# A minibinder on the surface of a MoaD/ThiS family protein

The binder covers a patch of β-strands and adjoining loops on a MoaD/ThiS family protein from Tissierellia. Leucines, an isoleucine and aromatic side chains make this surface largely hydrophobic, while three arginines offer charged partners. Everything said here about structure and binding comes from computational prediction, not measurement.

Target sequence: MIKTKVRFASYLQEITGAWEEAWQISDGSNIYELIDKLIACYGKKLEDAIYGEDGEQRPGLRILLNGRDIRFLDDEKLVLSNGDIVLILPVLAGG

Starting binder, 85 residues: MEFKSLEEAKKYLEKYMKYAGENVEIDEQGFFALAKYILQLGDSGNFEDLRELEEFLKEAVEKDPKNREEFKILANVAEDYLKAQ

Backbone model:
């Protein structure tokens, strides 16, 4: 088991009730498996906040693994390590 | 908590650098305020301010070992934007 921290910004905290949570997950799990566990815990509100109608991550949402945007990481880099910090942040298009 | 300017964000970081050895841990409000500000600078294309803020964050990493991991994460956020331009 590895232990990660997930931090939720903005309106996501209204869904989760916390800005940071510790999550334990199996060794070798990637960040998408962690997101699946978060959705299982918090339900459709979180799922809809992360994924658009096409099932893809919303362009206005950033998921950062130790500050790195997961959309640009190779598959090996998506595997979680003990002590990783995941940020889930909405961003506003056009500022 | 929300930063409205680069100078405000730098003043916030300066307290962590000026009081090394007596530094308190950065709290959720400060961490998210910095993260949001970095994203705002990057998304609005204000790379001049973002580069200056990244340099300040890297300085904070060196001067404040208690919050080193937090500031490294924030510097990484800025670096991804700056490398993409």
């Amino acid at each position: 088991m590895i232990k990660t921290k997930v931090r939720f910004a903005s309106y996501l905290q209204e869904i989760t009730g916390a800005w940071e949570e510790a999550w334990q997950i199996s060794d070798g799990s990637n960040i998408y498996e962690l997101i699946d566990k978060l959705i299982a815990c918090y339900g459709k509100k979180l799922e809809d906040a992360i994924y658009g109608e096409d099932g893809e991550q919303r362009p206005g949402l950033r998921i950062l693994l130790n500050g790195r945007d997961i959309r640009f990481l190779d598959d090996e880099k998506l595997v979680l390590s003990n002590g990783d910090i995941v940020l889930i942040l909405p961003v506003l298009a056009g500022g | 908590m929300e930063f409205k300017s680069l100078e405000e964000a730098k003043k916030y970081l300066e307290k962590y650098m000026k009081y090394a050895g007596e530094n308190v841990e950065i709290d959720e409000q400060g961490f998210f305020a910095l993260a949001k500000y970095i994203l705002q600078l990057g998304d609005s294309g204000n790379f001049e301010d973002l580069r200056e803020l990244e340099e300040f964050l890297k300085e904070a990493v060196e001067k404040d070992p208690k919050n080193r991991e937090e500031f490294k994460i924030l510097a990484n956020v800025a670096e991804d934007y700056l490398k993409a331009q």

Two binder helices form the interface. Helix 2 lays Phe31, Phe32 and Leu39 across a target patch that includes Arg7, Trp19, Leu87 and Leu89. Helix 4 follows the target loop from Asn66 to Asp69. Each mutant carries a replacement in the binder and is compared with the reference, the best design so far.

## Helix 2, helix 4 and a binder loop

What does D43S do in helix 2?

Prediction: The replacement is computed to be neutral, so the reference stays. Asp43 forms a salt bridge with target Arg62, whereas serine only grazes target Val91. Binder Val77 also gains a backbone hydrogen bond with target Gly67. The salt bridge appears dispensable.

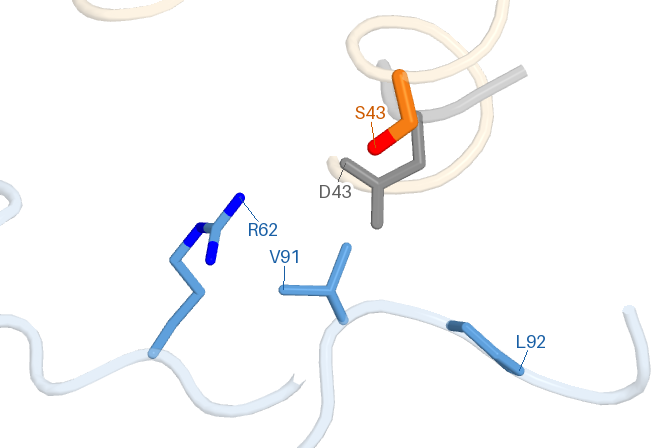
D43S beside target Arg62, Val91 and Leu92, with the old side chain gray, the new one orange and target residues blue. The close-ups each come from a single predicted structure, whose polar contacts are dashed; a bond that most other predictions lack is treated as absent in the text.

How does V77A, in helix 4, fare?

Prediction: It brings a predicted gain and becomes the reference. Valine rests against target Leu64 and Gly67. Alanine gives up the Leu64 contact and makes a backbone hydrogen bond with Gly67, while binder Phe32 reaches target Leu87 and binder Leu39 reaches target Arg62. A smaller side chain may let the binder settle closer to the target.

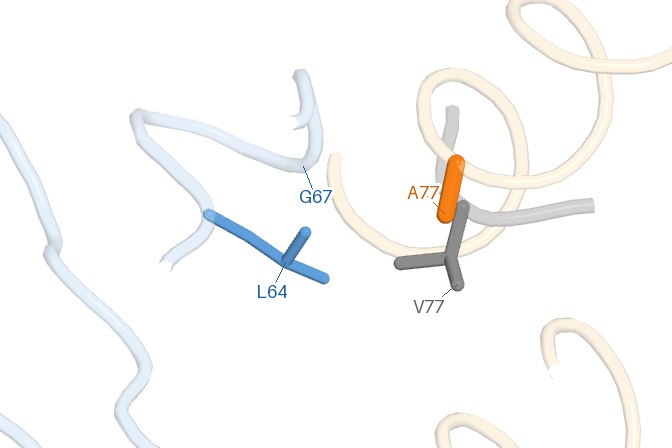
V77A with target Leu64 and Gly67.

Does N23G, in a binder loop, make a difference?

Prediction: Binding is about equally likely, by the model, and Asn23 is retained. Neither asparagine nor the more flexible glycine makes a lasting contact with the target.

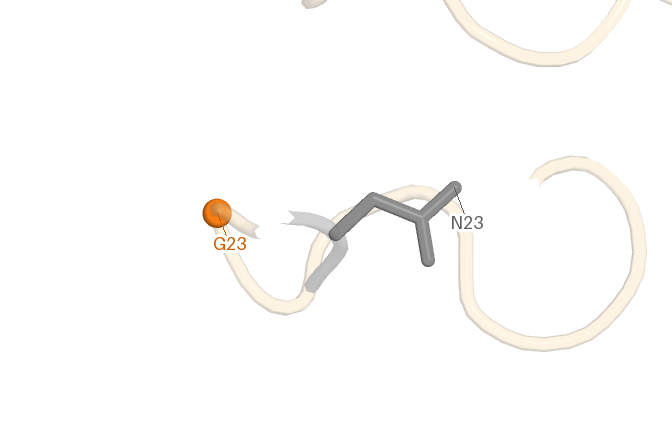
N23G, with the old binder laid onto the new pose and no target residue near enough to draw.

## Helix 4 against the target loop

What follows from A77H?

Prediction: This is computed to be unfavorable, and alanine stays. Histidine keeps alanine's backbone hydrogen bond with target Gly67 and adds contact with target Leu64. The ring probably costs more in crowding than that contact returns.

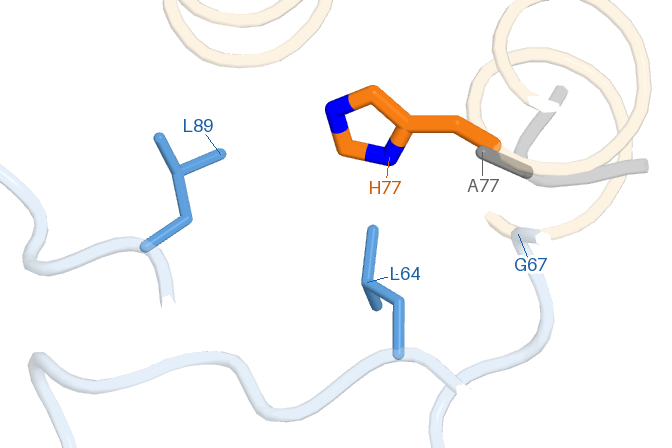
A77H with target Leu64, Gly67 and Leu89.

One turn earlier in the helix, what does I73M do?

Prediction: Little change is predicted, and the mutant is set aside. Isoleucine touches target Asn66, Ile85 and Leu87. Methionine keeps the first two, but both it and binder Phe32 lose touch with Leu87. A flexible hydrophobic chain seems an adequate substitute for a branched one.

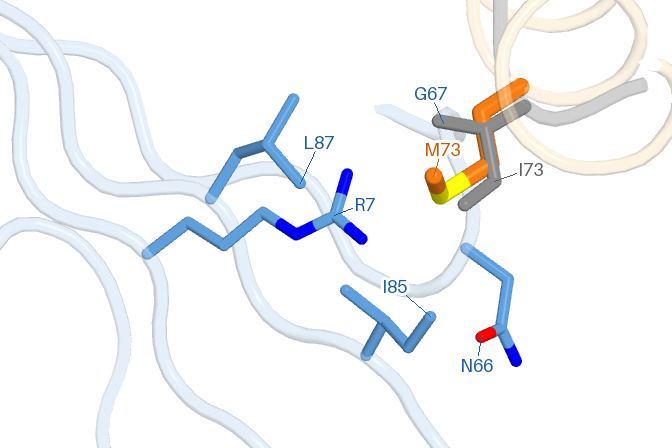
I73M with target Arg7, Asn66, Gly67, Ile85 and Leu87.

How does A77Q compare with the reference?

Prediction: The mutant is less likely to bind, by the model, and is dropped. Glutamine reaches target Leu64 but lacks the backbone hydrogen bond with target Gly67. Binder Phe32 and Leu39 also lose target Leu87 and Val91, respectively. Valine, histidine and glutamine all trail alanine, which suggests that space is limited here.

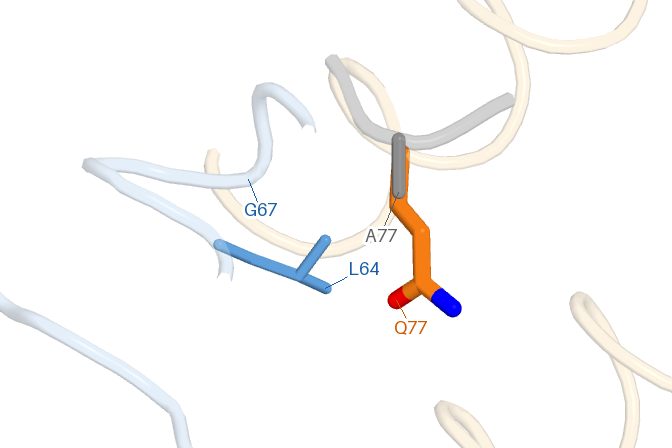
A77Q with target Leu64 and Gly67.

What happens next door with N76Y?

Prediction: The result is a large predicted loss, so Asn76 remains. Asparagine lies against target Gly67 and Arg68, forming hydrogen bonds with Arg68 and the backbone of target Asn66. With tyrosine, the binder cannot be placed reliably, leaving no new contacts to interpret. The ring may be too bulky to lie against this loop.

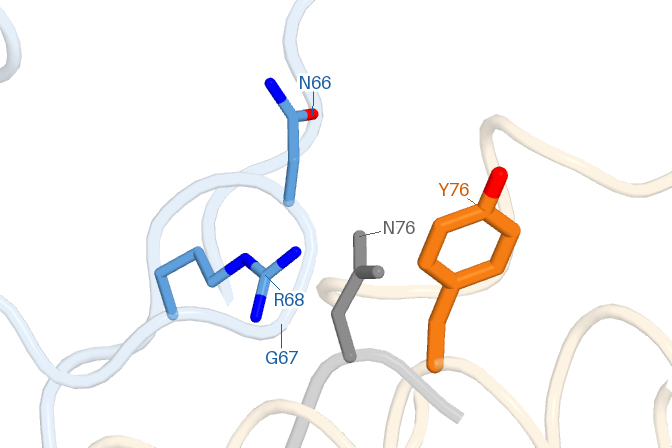
N76Y laid onto the reference pose, with target Asn66, Gly67 and Arg68.

## Around target Arg62

Back in helix 2, what is the effect of L39I?

Prediction: It is computed to be neutral and is not carried forward. Both isomers contact target Arg62, Leu89 and Val91, although binder Tyr81 loses its hydrogen bond to that arginine. The patch apparently accepts either hydrophobic shape.

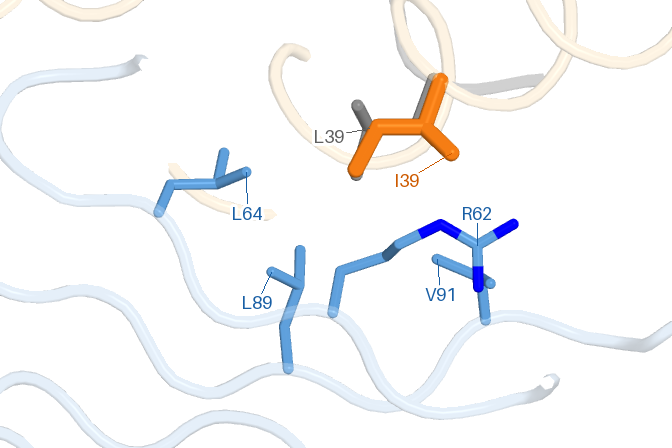
L39I with target Arg62, Leu64, Leu89 and Val91.

What does D43V do one turn further along?

Prediction: There is no clear predicted gain or loss, and Asp43 stays. Valine trades the salt bridge with target Arg62 for nonpolar contacts with target Val91 and Ala93, while binder Phe32 loses target Leu87. Together with the serine mutant, this suggests that the position needs no charge.

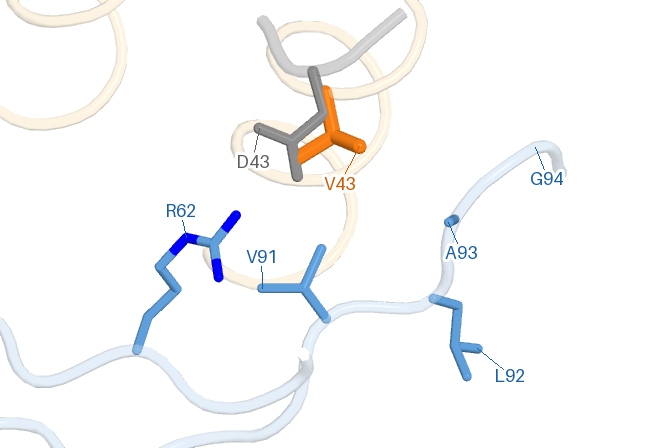
D43V with target Arg62, Val91, Leu92, Ala93 and Gly94.

Does Y81F, which removes a hydroxyl from helix 4, matter?

Prediction: By the model, the mutant is about as likely to bind as the reference, which stands. Tyrosine forms a hydrogen bond with target Arg62, while phenylalanine has no persistent target contact. That bond seems to contribute little.

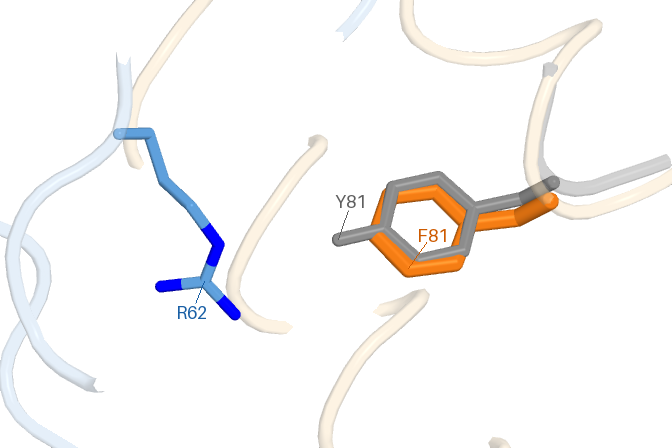
Y81F with target Arg62.

## Near target Arg68 and Arg7

How does N76Q, which lengthens an amide side chain in helix 4, fare?

Prediction: The computed outcome is essentially unchanged, and the replacement is not adopted. Glutamine still lies against target Gly67 and Arg68, without asparagine's hydrogen bonds. Binder Glu79 loses its salt bridge with target Arg68, and binder Asp80 its hydrogen bond to the backbone of target Asp69, while binder Leu39 gains target Leu64. This polar network appears less essential than it looks.

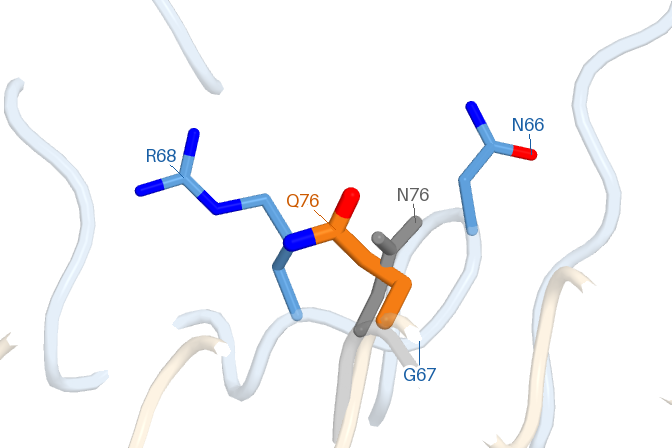
N76Q with target Asn66, Gly67 and Arg68.

What does F31P do in helix 2?

Prediction: It is computed to be strongly unfavorable and is discarded. Phe31 rests on target Leu87, whereas the mutant yields no dependable bound arrangement. Proline removes the aromatic surface and lacks the backbone NH that a helix uses for hydrogen bonding. Either effect could be responsible.

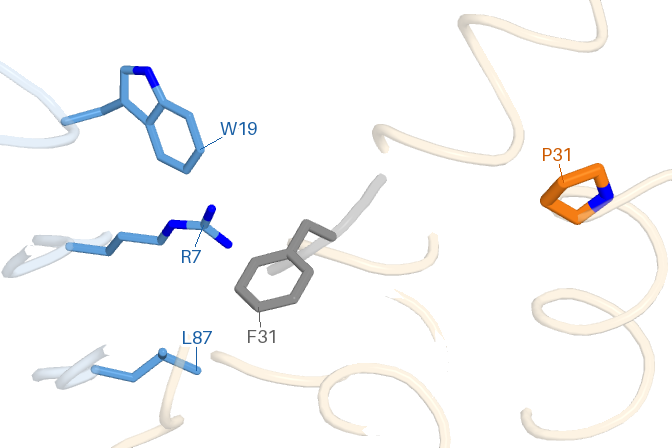
F31P laid onto the reference pose, with target Arg7, Trp19 and Leu87.

What does F31Y do at the same position?

Prediction: Predicted binding is about level, so Phe31 is kept. Tyrosine preserves the contact with target Leu87, and also touches target Arg7 and forms a hydrogen bond with it. Binder Leu39 gains target Leu64. Retaining the ring seems sufficient, with no evident benefit from the hydroxyl.

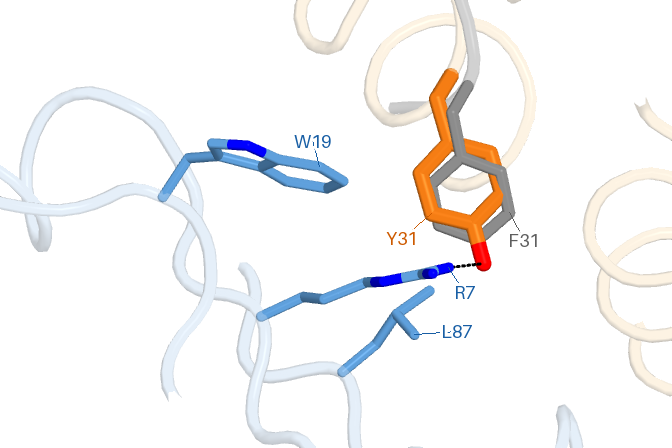
F31Y with target Arg7, Trp19 and Leu87.

## The C-terminal part of helix 4

What comes of K83T?

Prediction: The replacement is computed to be neutral, leaving the reference unchanged. Lys83 lies near the like-charged target Arg68 in the starting design, so removing its charge might relieve repulsion. However, neither the reference's lysine nor the new threonine holds a consistent target contact.

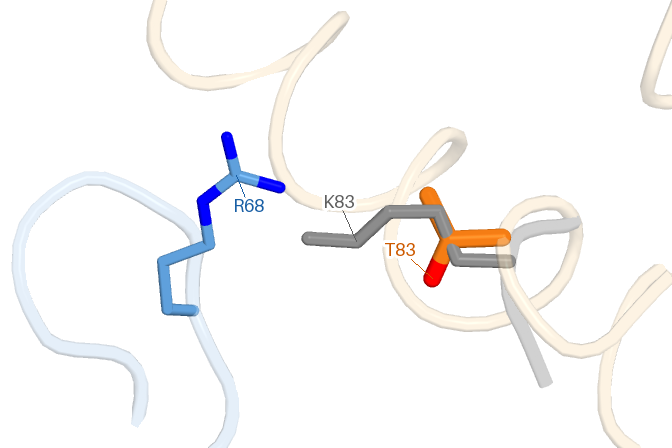
K83T with target Arg68.

How does the nonpolar replacement N76V compare?

Prediction: Binding is neither clearly more nor less likely, by the model, and Asn76 stays. Valine touches target Gly67 and Arg68 without asparagine's hydrogen bonds. Binder Lys36 gains target Val91, while binder Phe32 loses target Leu87, binder Ile73 loses target Asn66, and binder Ala77 loses its hydrogen bond with target Gly67. Since valine and glutamine are both tolerated, tyrosine's size is a likelier problem than missing hydrogen bonds.

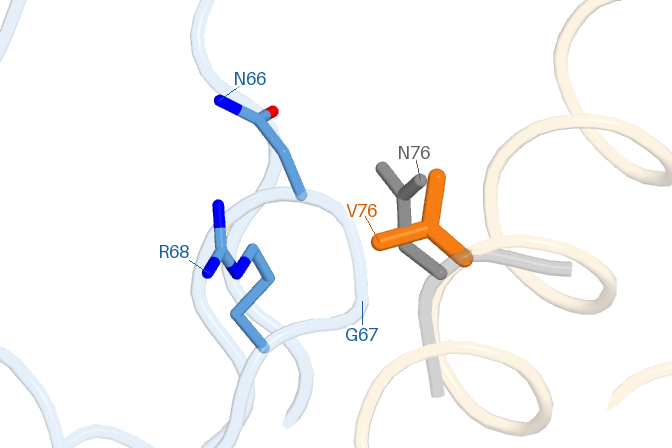
N76V with target Asn66, Gly67 and Arg68.

What is the effect of Y81Q?

Prediction: It is computed to be favorable and becomes the reference. Tyrosine's hydrogen bond with target Arg62 gives way to a glancing contact, and binder Leu39 gains target Leu64. Binder Ile73 loses target Asn66, and the hydrogen bonds from binder Asn76 to target Arg68 and from binder Ala77 to target Gly67 disappear. These contacts do not readily explain the gain. Because phenylalanine is neutral, a flexible polar chain may simply suit this position better than a ring.

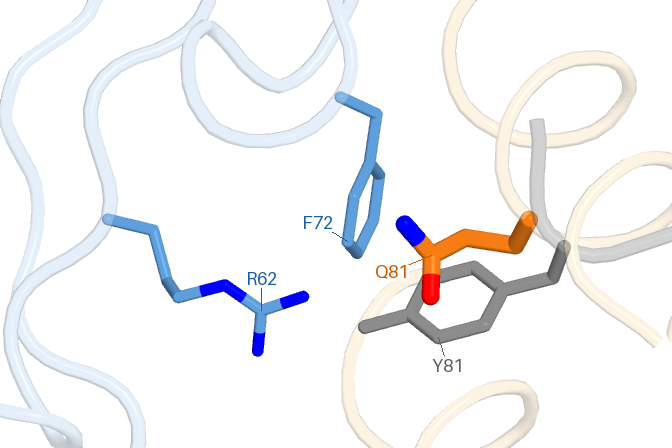
Y81Q with target Arg62 and Phe72.

## The whole interface

The best design is V77A/Y81Q. It has a confidently predicted interface and is more likely to bind than the starting design, by the model.

Its sequence: MEFKSLEEAKKYLEKYMKYAGENVEIDEQGFFALAKYILQLGDSGNFEDLRELEEFLKEAVEKDPKNREEFKILANAAEDQLKAQ

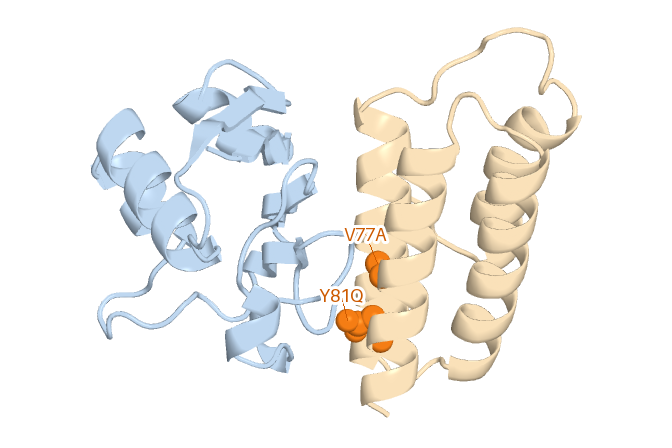
The final complex, with the target pale blue, the binder pale orange and the V77A/Y81Q side chains as orange spheres.

The predictions favor a hydrophobic face on binder helix 2. It offers an aromatic ring at position 31 for target Leu87, and leucine or isoleucine at 39 for target Arg62, Leu89 and Val91. Binder Phe32 spans the target from Arg7 and Trp19 to Leu89, although no mutant tests it.

On helix 4, they favor a hydrophobic chain at 73 over target Ile85, a modestly sized residue at 76, a small alanine at 77 against target Gly67, and glutamine over an aromatic ring at 81. Binder Glu70 and Asp80, also untested, meet target Arg7 and Arg68, respectively, while binder positions 23, 43 and 83 tolerate the replacements tried. The predictions argue against proline at 31, tyrosine at 76 and larger side chains at 77, and they suggest that fit against the target loop matters more than any single hydrogen bond or salt bridge probed here.